Mutating an antibody Fv against a PqqD family protein

The target, a PqqD family protein from Leifsonia shinshuensis: MVHRHARAVVSVETAAGRWAVADVTDFRQFVLTGTSGALWRSFDGHAPDGELVDRLLAAYPGHPASARAECRALIDELVTLRLLEPTHRPEQEQADDAGNGAAR

The starting binder, an antibody Fv: VH: QVQLQESGPGLVAPSQSLSITCTVSGFPSISGNLNWVRQPPGKGLEWLGMIFIIEPNTYNSALKSRLSISKDNSKSQVFLKMNSLHTDDTARYYCARNENASIRYWGQGTTLTVSS VL: DIVLTQSPASLSASVGETVTITCRASGNIGFYLAWYQQKQGKSPQLLVYYDSYLVDGVPSRFSGSGSGTQYSLKINSLQPDDFGSYYCQHYYGLPYTFGGGTKLEIK

Predicted structure:
Amino acid sequence: MVHRHARAVVSVETAAGRWAVADVTDFRQFVLTGTSGALWRSFDGHAPDGELVDRLLAAYPGHPASARAECRALIDELVTLRLLEPTHRPEQEQADDAGNGAAR
Amino acid sequence: QVQLQESGPGLVAPSQSLSITCTVSGFPSISGNLNWVRQPPGKGLEWLGMIFIIEPNTYNSALKSRLSISKDNSKSQVFLKMNSLHTDDTARYYCARNENASIRYWGQGTTLTVSS
Amino acid sequence: DIVLTQSPASLSASVGETVTITCRASGNIGFYLAWYQQKQGKSPQLLVYYDSYLVDGVPSRFSGSGSGTQYSLKINSLQPDDFGSYYCQHYYGLPYTFGGGTKLEIK
């Protein structure tokens, strides 16, 4: 899955790996630190989540065996909170040959 | 391999309280987003609530005054508590864990009967 | 809270037929829709998430589609193993809610 920061969300890095995040439509506010803060900037709508997690974990070769699962769970929570959104809509033409079936 | 196992009292009288335990294995001791879902006999699924990693828990709007969810990371357990039981709370209770932001892994469920 | 209305509530079909189950949401859910299969006496199992992504190991004869408030699950060339109940569920924010279910029975 490929994600981006949700359209309604603005964010500011207040320290290395620490982000103030707000939804401008309903004014929910969050502070992202630790693993979620370390990953936050990397969600650019292009790289798959697994690649982003691999890059993070490669910088910490002593990480626990659970770290990959924890990273995936934090990404899932950010999606549940609507701070991340998928960048591509799955094709709806049921494998036809439309040529340009990409989501936005 | 992910496994979820619910255990509970089976039979409880009306007005009493329920505690159901979900034991999680095949994950780290730290819980991901874990849901409680119930199903009355012959009826559909009803979401009860979710435990979060970083945010406060969220509950079914109609039931939130009677529900609480907690965890014990050292035992890899998550608990559902429900107060002031009614006969309408008779159901099979499931714990279920998210993956890819959707409910992915389900326990086998445990049956609660609320009867005098 | 978002209400999901499934139709039909029950459906009889033969092996080899194609069926479609629908799920209507009371508000836009942004493709945050999942489909679950529940065989009698068993736990629900996730088939489809984010409207149209198949869980690994789910046969390609299952397909999800939709947008906005209207979603459907299509099952091509029904097999004996496909009979049971089907539920849609949204996860566009919280609380989550399920549809009322569709019972798919062998004719």
């Amino acid at each position: 899955m490929v994600h981006r920061h949700a359209r309604a969300v603005v964010s500011v890095e207040t320290a290395a790996g620490r982000w103030a995040v707000a939804d401008v439509t309903d004014f929910r506010q969050f502070v992202l630190t630790g693993t979620s803060g370390a990953l936050w900037r990397s969600f650019d709508g292009h790289a798959p989540d697994g690649e982003l997690v691999d890059r993070l974990l490669a910088a910490y070769p002593g990480h626990p065996a659970s770290a990959r699962a924890e990273c995936r769970a934090l990404i899932d929570e950010l999606v549940t909170l609507r701070l991340l959104e998928p960048t591509h809509r799955p094709e709806q033409e049921q494998a036809d040959d439309a040529g340009n079936g990409a989501a936005r | 391999q992910v496994q979820l196992q619910e255990s509970g009292p089976g039979l409880v009288a009306p007005s009493q309280s329920l505690s159901i335990t979900c034991t999680v294995s095949g994950f780290p001791s730290i819980s991901g987003n874990l849901n409680w879902v119930r199903q009355p006999p012959g009826k559909g699924l009803e979401w009860l609530g979710m435990i979060f990693i970083i945010e406060p828990n969220t509950y079914n709007s109609a039931l939130k005054s009677r529900l609480s969810i907690s965890k014990d990371n050292s035992k890899s357990q998550v608990f559902l508590k429900m107060n002031s039981l009614h006969t309408d709370d008779t159901a099979r209770y499931y714990c279920a864990r998210n993956e890819n932001a959707s409910i992915r892994y389900w326990g086998q469920g445990t049956t609660l009967t609320v009867s005098s | 809270d978002i209400v999901l209305t499934q139709s039909p509530a029950s459906l009889s079909a033969s092996v080899g037929e194609t069926v479609t189950i629908t799920c209507r949401a009371s508000g836009n859910i942004g493709f945050y829709l999942a489909w679950y299969q529940q065989k009698q006496g068993k736990s629900p199992q996730l088939l489809v998430y984010y409207d149209s992504y198949l869980v690994d190991g789910v046969p390609s004869r299952f397909s999800g589609s939709g947008s906005g408030t209207q979603y459907s699950l299509k099952i091509n060339s029904l097999q004996p193993d496909d009979f049971g109940s089907y539920y849609c569920q949204h996860y566009y924010g919280l609380p989550y809610t399920f549809g009322g279910g569709t019972k798919l029975e062998i004719k």

In the starting complex, the heavy-chain loops lie along a helical stretch of the target that includes Ala73, Leu74, Asp76, Glu77, Thr80 and Leu81, beside Phe30 on a strand. The light chain meets Thr80, Arg82, Pro86, Arg89, Pro90 and Met1. Numbering is sequential along each chain, and residues without a heavy-chain or light-chain label belong to the target. All structures and binding outcomes here are computed, not measured. Each mutant is built on the incumbent, the best design so far, and compared with it.

The first mutant combines heavy-chain A101P and light-chain G93K. The alanine in CDR-H3 hydrogen-bonds to Asp76 through its backbone and rests against Asp76 and Val79, while the glycine grazes Thr80 and Arg82. With these mutations, the binder is predicted to bind less tightly, and the starting design stays. Neither new residue holds a steady contact. Proline has no backbone NH to donate, and lysine brings positive charge near Arg82, so either could be responsible.

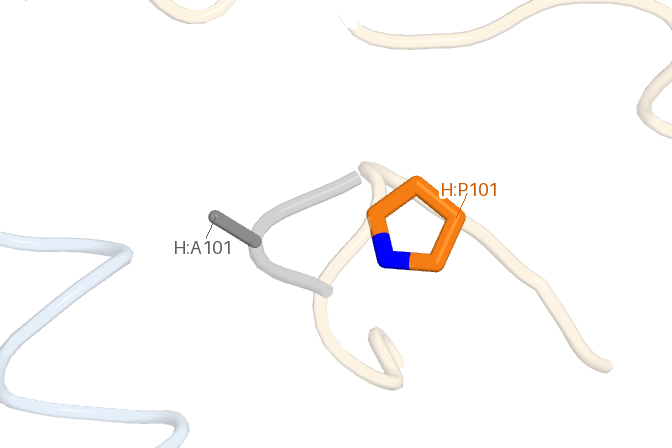
Heavy-chain A101P, with the old binder laid onto the new pose and no target residue near enough to draw; close-ups show old side chains in gray, new ones in orange and target residues in blue. Throughout, dashed lines are the polar contacts of just the one model drawn; the description keeps to bonds found in a majority of the models.

Next come heavy-chain I53V and light-chain G30S, Y53I and G93K. The isoleucine in CDR-H2 lies against Ala73 and Leu74 and bonds to Glu77 through its backbone. The tyrosine touches Met1 and Pro90, light-chain Gly30 has no steady partner, and light-chain Gly93 skims Thr80 and Arg82. Relative to the incumbent, the set weakens the predicted interaction and is dropped. The mutant has no reliable modelled pose, so contacts cannot explain the result.

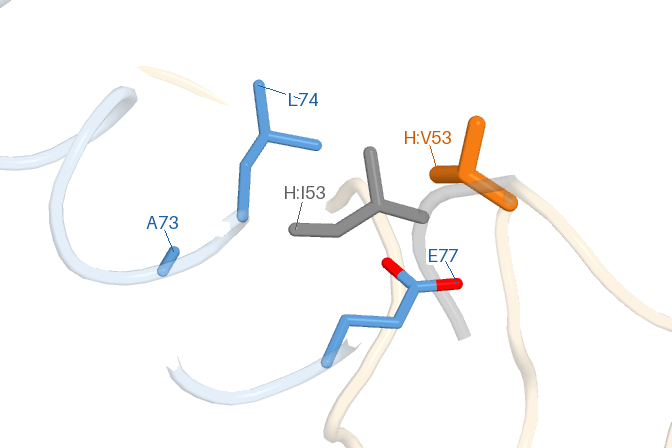
Heavy-chain I53V, with target Ala73, Leu74 and Glu77.

Light-chain D51H replaces a CDR-L2 aspartate that forms a salt bridge with Arg89. Carrying it, the binder is expected to attach less firmly, so the aspartate stays. The histidine leans on Pro90 instead, and light-chain Phe31 also loses Arg89. A mostly neutral ring is probably a poorer partner for this arginine than a carboxylate.

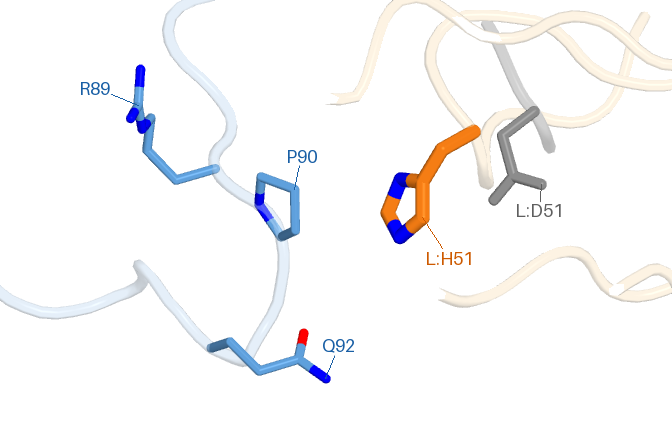
Light-chain D51H, with target Arg89, Pro90 and Gln92.

Heavy-chain N100S shortens a CDR-H3 residue whose backbone hydrogen-bonds to Asp76. With serine here, the binder appears in the model to bind less tightly, and the asparagine is retained. The backbone bond survives, so the contacts do not account for the loss.

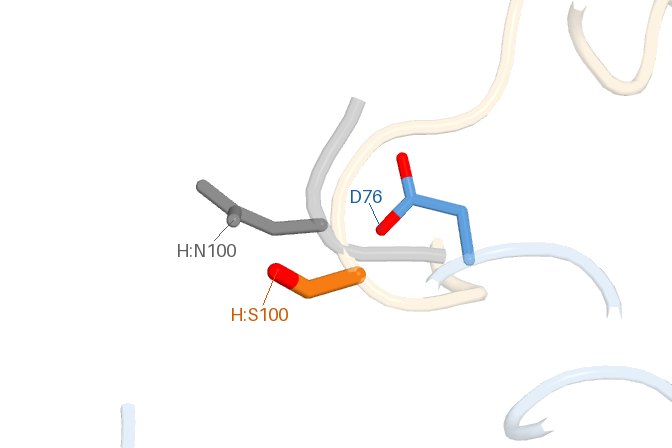
Heavy-chain N100S, with target Asp76.

Heavy-chain I53N, I54A and N100H are tried with light-chain F31D. Both isoleucines make backbone bonds to Glu77, the first also touching Ala73 and Leu74 and the second lying against Glu77. The asparagine bonds to Asp76, and the phenylalanine rests on Arg89. Together the mutations make the computed interaction weaker, and none is kept. The pose shifts. The new asparagine adds a hydrogen bond to Glu77 and the histidine keeps Asp76, but the alanine only brushes Glu77 and the aspartate has no steady partner. Lost nonpolar packing may outweigh the added bond, though no mutation is isolated.

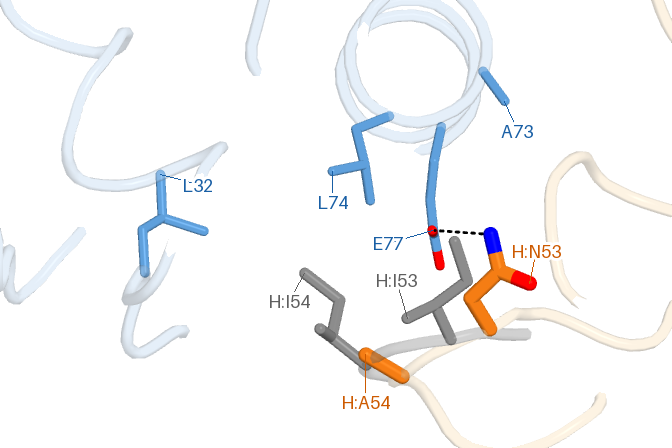
Heavy-chain I53N and I54A, with target Leu32, Ala73, Leu74 and Glu77.

Light-chain F31S, on its own, removes the CDR-L1 ring that rests on Arg89. The serine mutant is predicted to attach less firmly and is set aside. Serine hardly reaches the arginine, which suggests that this position benefits from a larger, nonpolar side chain.

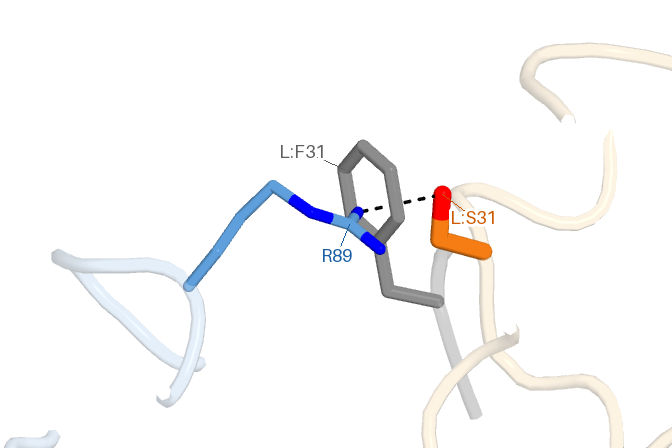
Light-chain F31S, with target Arg89.

Heavy-chain I54R changes the CDR-H2 isoleucine that lies against Glu77 and bonds to it through the backbone. With arginine, the binder is predicted to bind more tightly, and this mutant becomes the incumbent. The backbone bond remains, while the side chain lies on Leu74 and hydrogen-bonds to Thr33, including its backbone. Reaching this new surface probably explains the gain, which comes even though the salt bridge from light-chain Asp51 to Arg89 is absent in this pose.

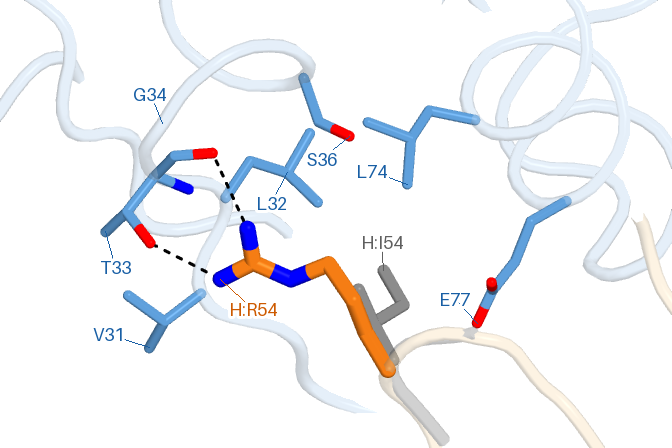
Heavy-chain I54R, with target residues including Thr33, Ser36, Leu74 and Glu77.

Heavy-chain S31E and E55F come together. The serine in CDR-H1 grazes Ala73, and the glutamate in CDR-H2 sits against Phe30 and Leu81. Relative to the incumbent, the pair strengthens the predicted interaction, and both are carried forward. The pose shifts, and the phenylalanine settles among Phe30, Leu32, Glu77, Leu78 and Leu81, while the new glutamate still only grazes Ala73. An aromatic ring suits this largely hydrophobic patch better than a charge does, making E55F the likelier contributor, though it is not tested alone.

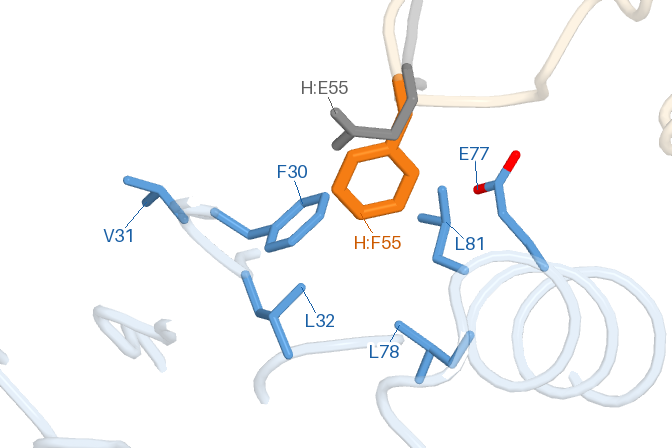
Heavy-chain E55F, with target Phe30, Val31, Leu32, Glu77, Leu78 and Leu81.

Light-chain Y32V and G93D alter marginal contacts, the tyrosine's with Glu85 and Pro86 and the glycine's with Thr80 and Arg82. Carrying both, the binder probably attaches less firmly in the model, and the incumbent stands. The aspartate forms a salt bridge with Arg82, but the valine has no steady contact, and light-chain Phe31 and Tyr53 lose interactions with Pro90. Those losses may offset the new charge pair.

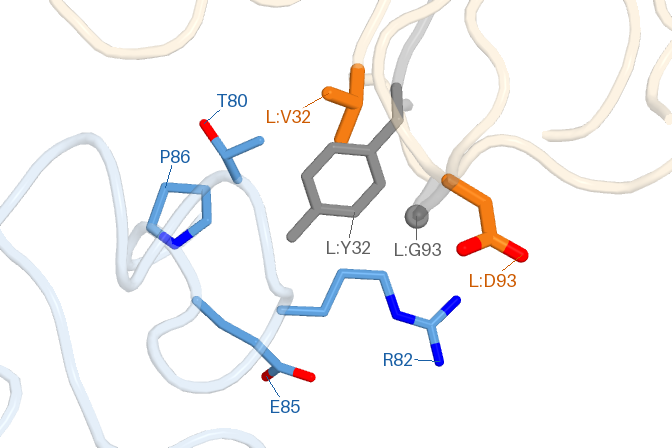
Light-chain G93D and Y32V, with target Thr80, Arg82, Glu85 and Pro86.

Heavy-chain P28S and F55K replace the proline resting on Ala69 and the phenylalanine in the patch around Phe30 and Leu81. With these mutations, the binder is predicted to bind far less tightly, and both are discarded. The pose shifts, the serine makes no steady contact, and the lysine merely skims Leu81. Trading the ring for a charged side chain vacates the hydrophobic patch, the likeliest cause of so large a drop.

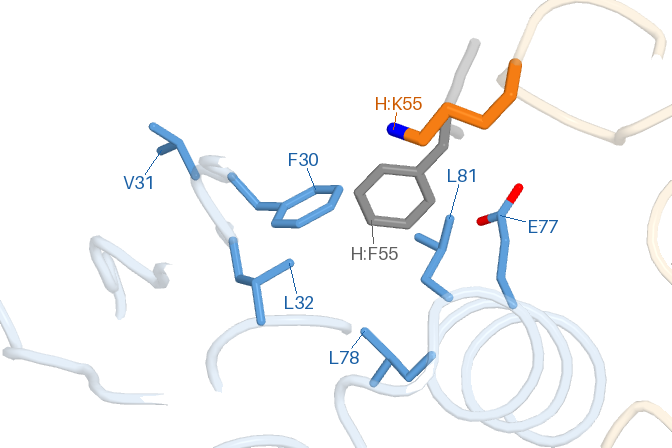
Heavy-chain F55K, with target Phe30, Val31, Leu32, Glu77, Leu78 and Leu81.

Heavy-chain R54L replaces the arginine, which now lies on Leu74 and keeps its backbone bond to Glu77. The mutation leaves the computed interaction about as strong as the incumbent's, so arginine stays. Leucine preserves both contacts. Positive charge therefore seems dispensable here, and the earlier gain over isoleucine may owe more to reaching Leu74.

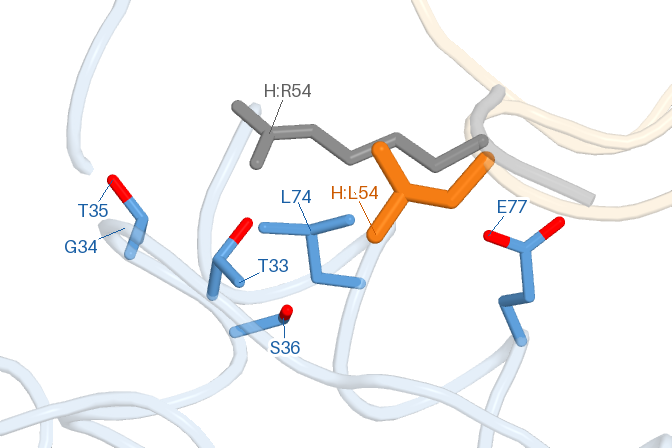
Heavy-chain R54L, with target residues including Thr33, Ser36, Leu74 and Glu77.

Heavy-chain G32Y and N100Y put large rings in place of a glycine that brushes Ala73 and the asparagine whose backbone bonds to Asp76. Carrying them, the binder is expected to attach less firmly, and neither is kept. Heavy-chain Tyr100 retains the bond and reaches Met1, His3 and Ile75, while heavy-chain Tyr32 finds no steady partner. Elsewhere, heavy-chain Pro28 loses Ala69 and heavy-chain Phe55 loses Leu78, so the added bulk may disturb the existing fit.

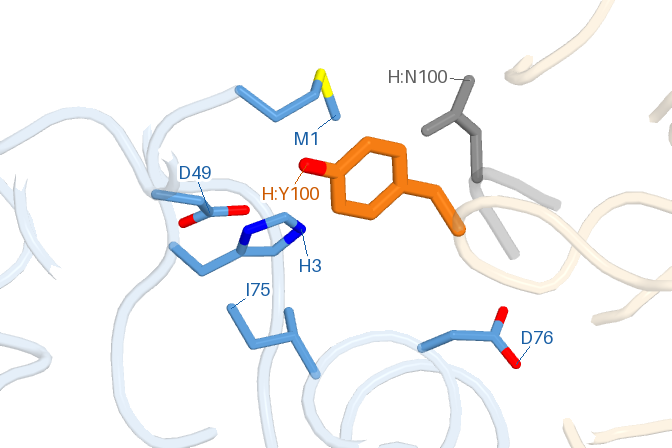
Heavy-chain N100Y, with target Met1, His3, Asp49, Ile75 and Asp76.

Heavy-chain E99D is combined with light-chain F31Y, Y53H and D56N. The glutamate grazes Asp76, the phenylalanine covers Pro86, Arg89 and Pro90, the tyrosine packs and hydrogen-bonds along Pro90 to Gln92, and the aspartate has no steady contact. With this set, the binder is predicted to bind about as tightly, and the incumbent remains. The new tyrosine keeps the phenylalanine's partners, the histidine holds Pro90 and Glu91, and the asparagine stays free. The new aspartate sits near the like-charged Asp76. These fairly conservative swaps seem to preserve most of the packing.

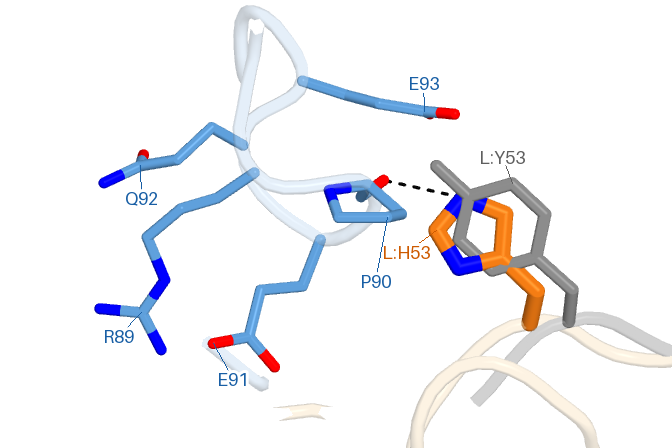
Light-chain Y53H, with target residues from Arg89 to Glu93.

Heavy-chain P28S now appears alone, removing the proline that rests on Ala69. Relative to the incumbent, it makes the predicted interaction neither clearly stronger nor weaker, and it is not adopted. The serine has no steady contact, so the proline's touch seems dispensable. This points to F55K as the main cause of the earlier large drop.

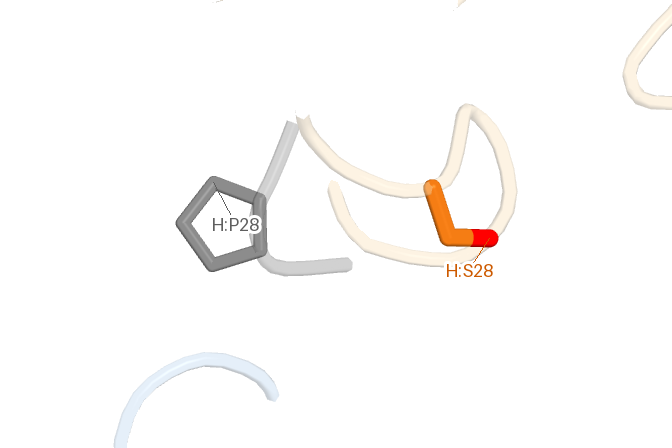
Heavy-chain P28S, with the old binder laid onto the new pose and no target residue near enough to draw.

Heavy-chain N98L and light-chain F31I replace a CDR-H3 asparagine that skims Thr80 and the ring covering Pro86, Arg89 and Pro90. Carrying both, the binder is expected to attach more firmly, and this becomes the incumbent. The leucine only brushes Asp76 and Thr80, and the isoleucine only Pro86, so their own contacts do not explain the gain. The effect may be indirect: heavy-chain Ile30 gains Ala69, heavy-chain Asn33 bonds to the Ala73 backbone, and heavy-chain Arg54 bonds to Thr33, although it loses its backbone bond to Glu77.

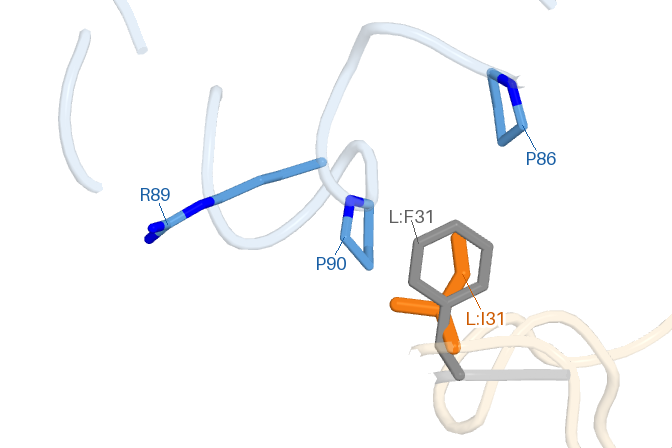
Light-chain F31I, with target Pro86, Arg89 and Pro90.

Heavy-chain I30T and R54H are joined by light-chain G93T and Y96W. The isoleucine touches Ala69 and Glu70, the arginine meets Thr33 and Leu74, the glycine grazes Thr80 and Arg82, and the tyrosine rests on Thr80. With these mutations, modelled binding is about as tight, and the incumbent is unchanged. Neither threonine has a steady contact, the tryptophan keeps Thr80, and the histidine lies on Leu74 and hydrogen-bonds to Glu77. The result fits the idea that several side chains can serve against Leu74.

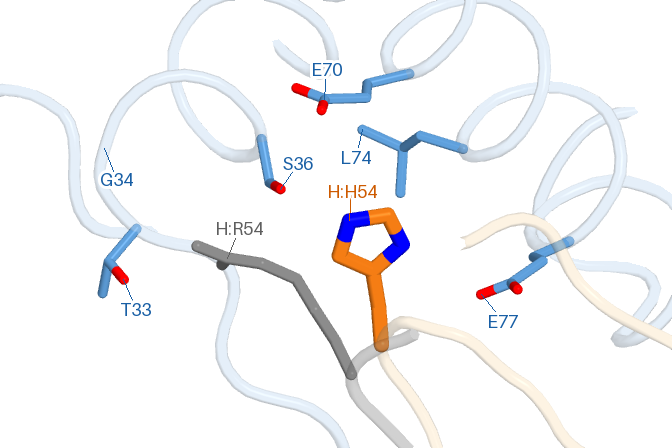
Heavy-chain R54H, with target residues including Thr33, Ser36, Leu74 and Glu77.

Heavy-chain N33A and I53V are combined with light-chain Y53I and Y96W. The asparagine bonds to the Ala73 backbone and touches Glu77. The isoleucine lies on Ala73, Leu74 and Glu77, with a backbone bond to the last. Light-chain Tyr53 meets Met1 and Pro90, and light-chain Tyr96 meets Thr80. Relative to the incumbent, the set makes the predicted interaction stronger, and all are kept. Alanine and valine both rest on Glu77, the valine retaining the backbone bond. The new isoleucine runs along Pro90 to Gln92, and the tryptophan stays on Thr80. Heavy-chain Arg54 regains its bond to Glu77 and heavy-chain Phe55 reaches Leu74, so smaller neighbors may let CDR-H2 seat better. No single mutation can be credited. I53V and Y53I also belonged to an earlier losing mutant, so they need judging in context.

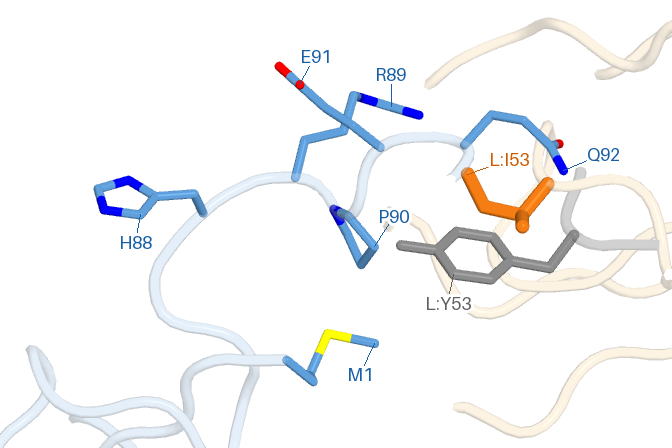
Light-chain Y53I, with target Met1 and residues from His88 to Gln92.

This last mutant is the best overall, with a confidently modelled interface and far stronger predicted binding than the start. It carries heavy-chain S31E, N33A, I53V, I54R, E55F and N98L, and light-chain F31I, Y53I and Y96W.

Its sequence: VH: QVQLQESGPGLVAPSQSLSITCTVSGFPSIEGALNWVRQPPGKGLEWLGMIFVRFPNTYNSALKSRLSISKDNSKSQVFLKMNSLHTDDTARYYCARLENASIRYWGQGTTLTVSS VL: DIVLTQSPASLSASVGETVTITCRASGNIGIYLAWYQQKQGKSPQLLVYYDSILVDGVPSRFSGSGSGTQYSLKINSLQPDDFGSYYCQHYYGLPWTFGGGTKLEIK

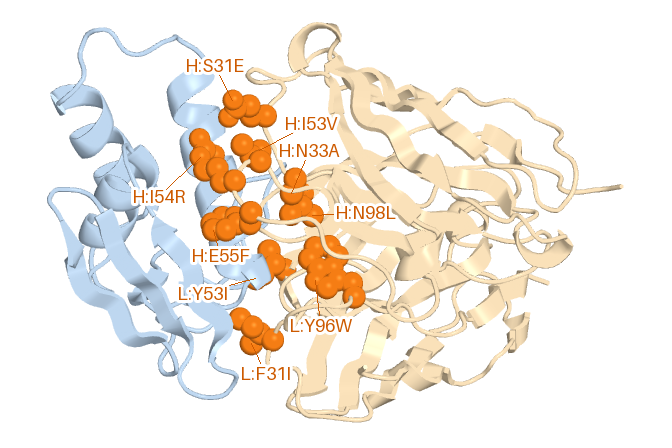
The whole final complex, with the target in pale blue, the binder in pale orange and side chains that differ from the start as orange spheres.

The predictions favor a binder that fills the target's hydrophobic patch at Phe30, Leu32, Leu74, Leu78 and Leu81 with an aromatic ring at heavy-chain position 55. Heavy-chain position 54 does best when it reaches Leu74, with arginine or leucine serving about equally. The acidic Asp76 and Glu77 are held by backbone hydrogen bonds from heavy-chain positions 100 and 101, and 53 and 54, respectively. Asparagine and alanine remain the preferred residues at the former pair, and the best design has small nonpolar side chains at heavy-chain 33 and 53 against Glu77. Thr80 is covered by heavy-chain Met50 and Phe52 and light-chain Leu94 and Trp96. Toward the Pro86 to Gln92 stretch, the predictions favor aspartate at light-chain 51 for Arg89 and sizable nonpolar or aromatic side chains at light-chain 31 and 53.

They disfavor a charge at heavy-chain 55, serine at heavy-chain 100 or light-chain 31, and histidine at light-chain 51. Proline at heavy-chain 101 and lysine at light-chain 93 are suspect, though seen only in combinations. An added hydrogen bond or salt bridge does not reliably improve predicted binding when packing is lost elsewhere.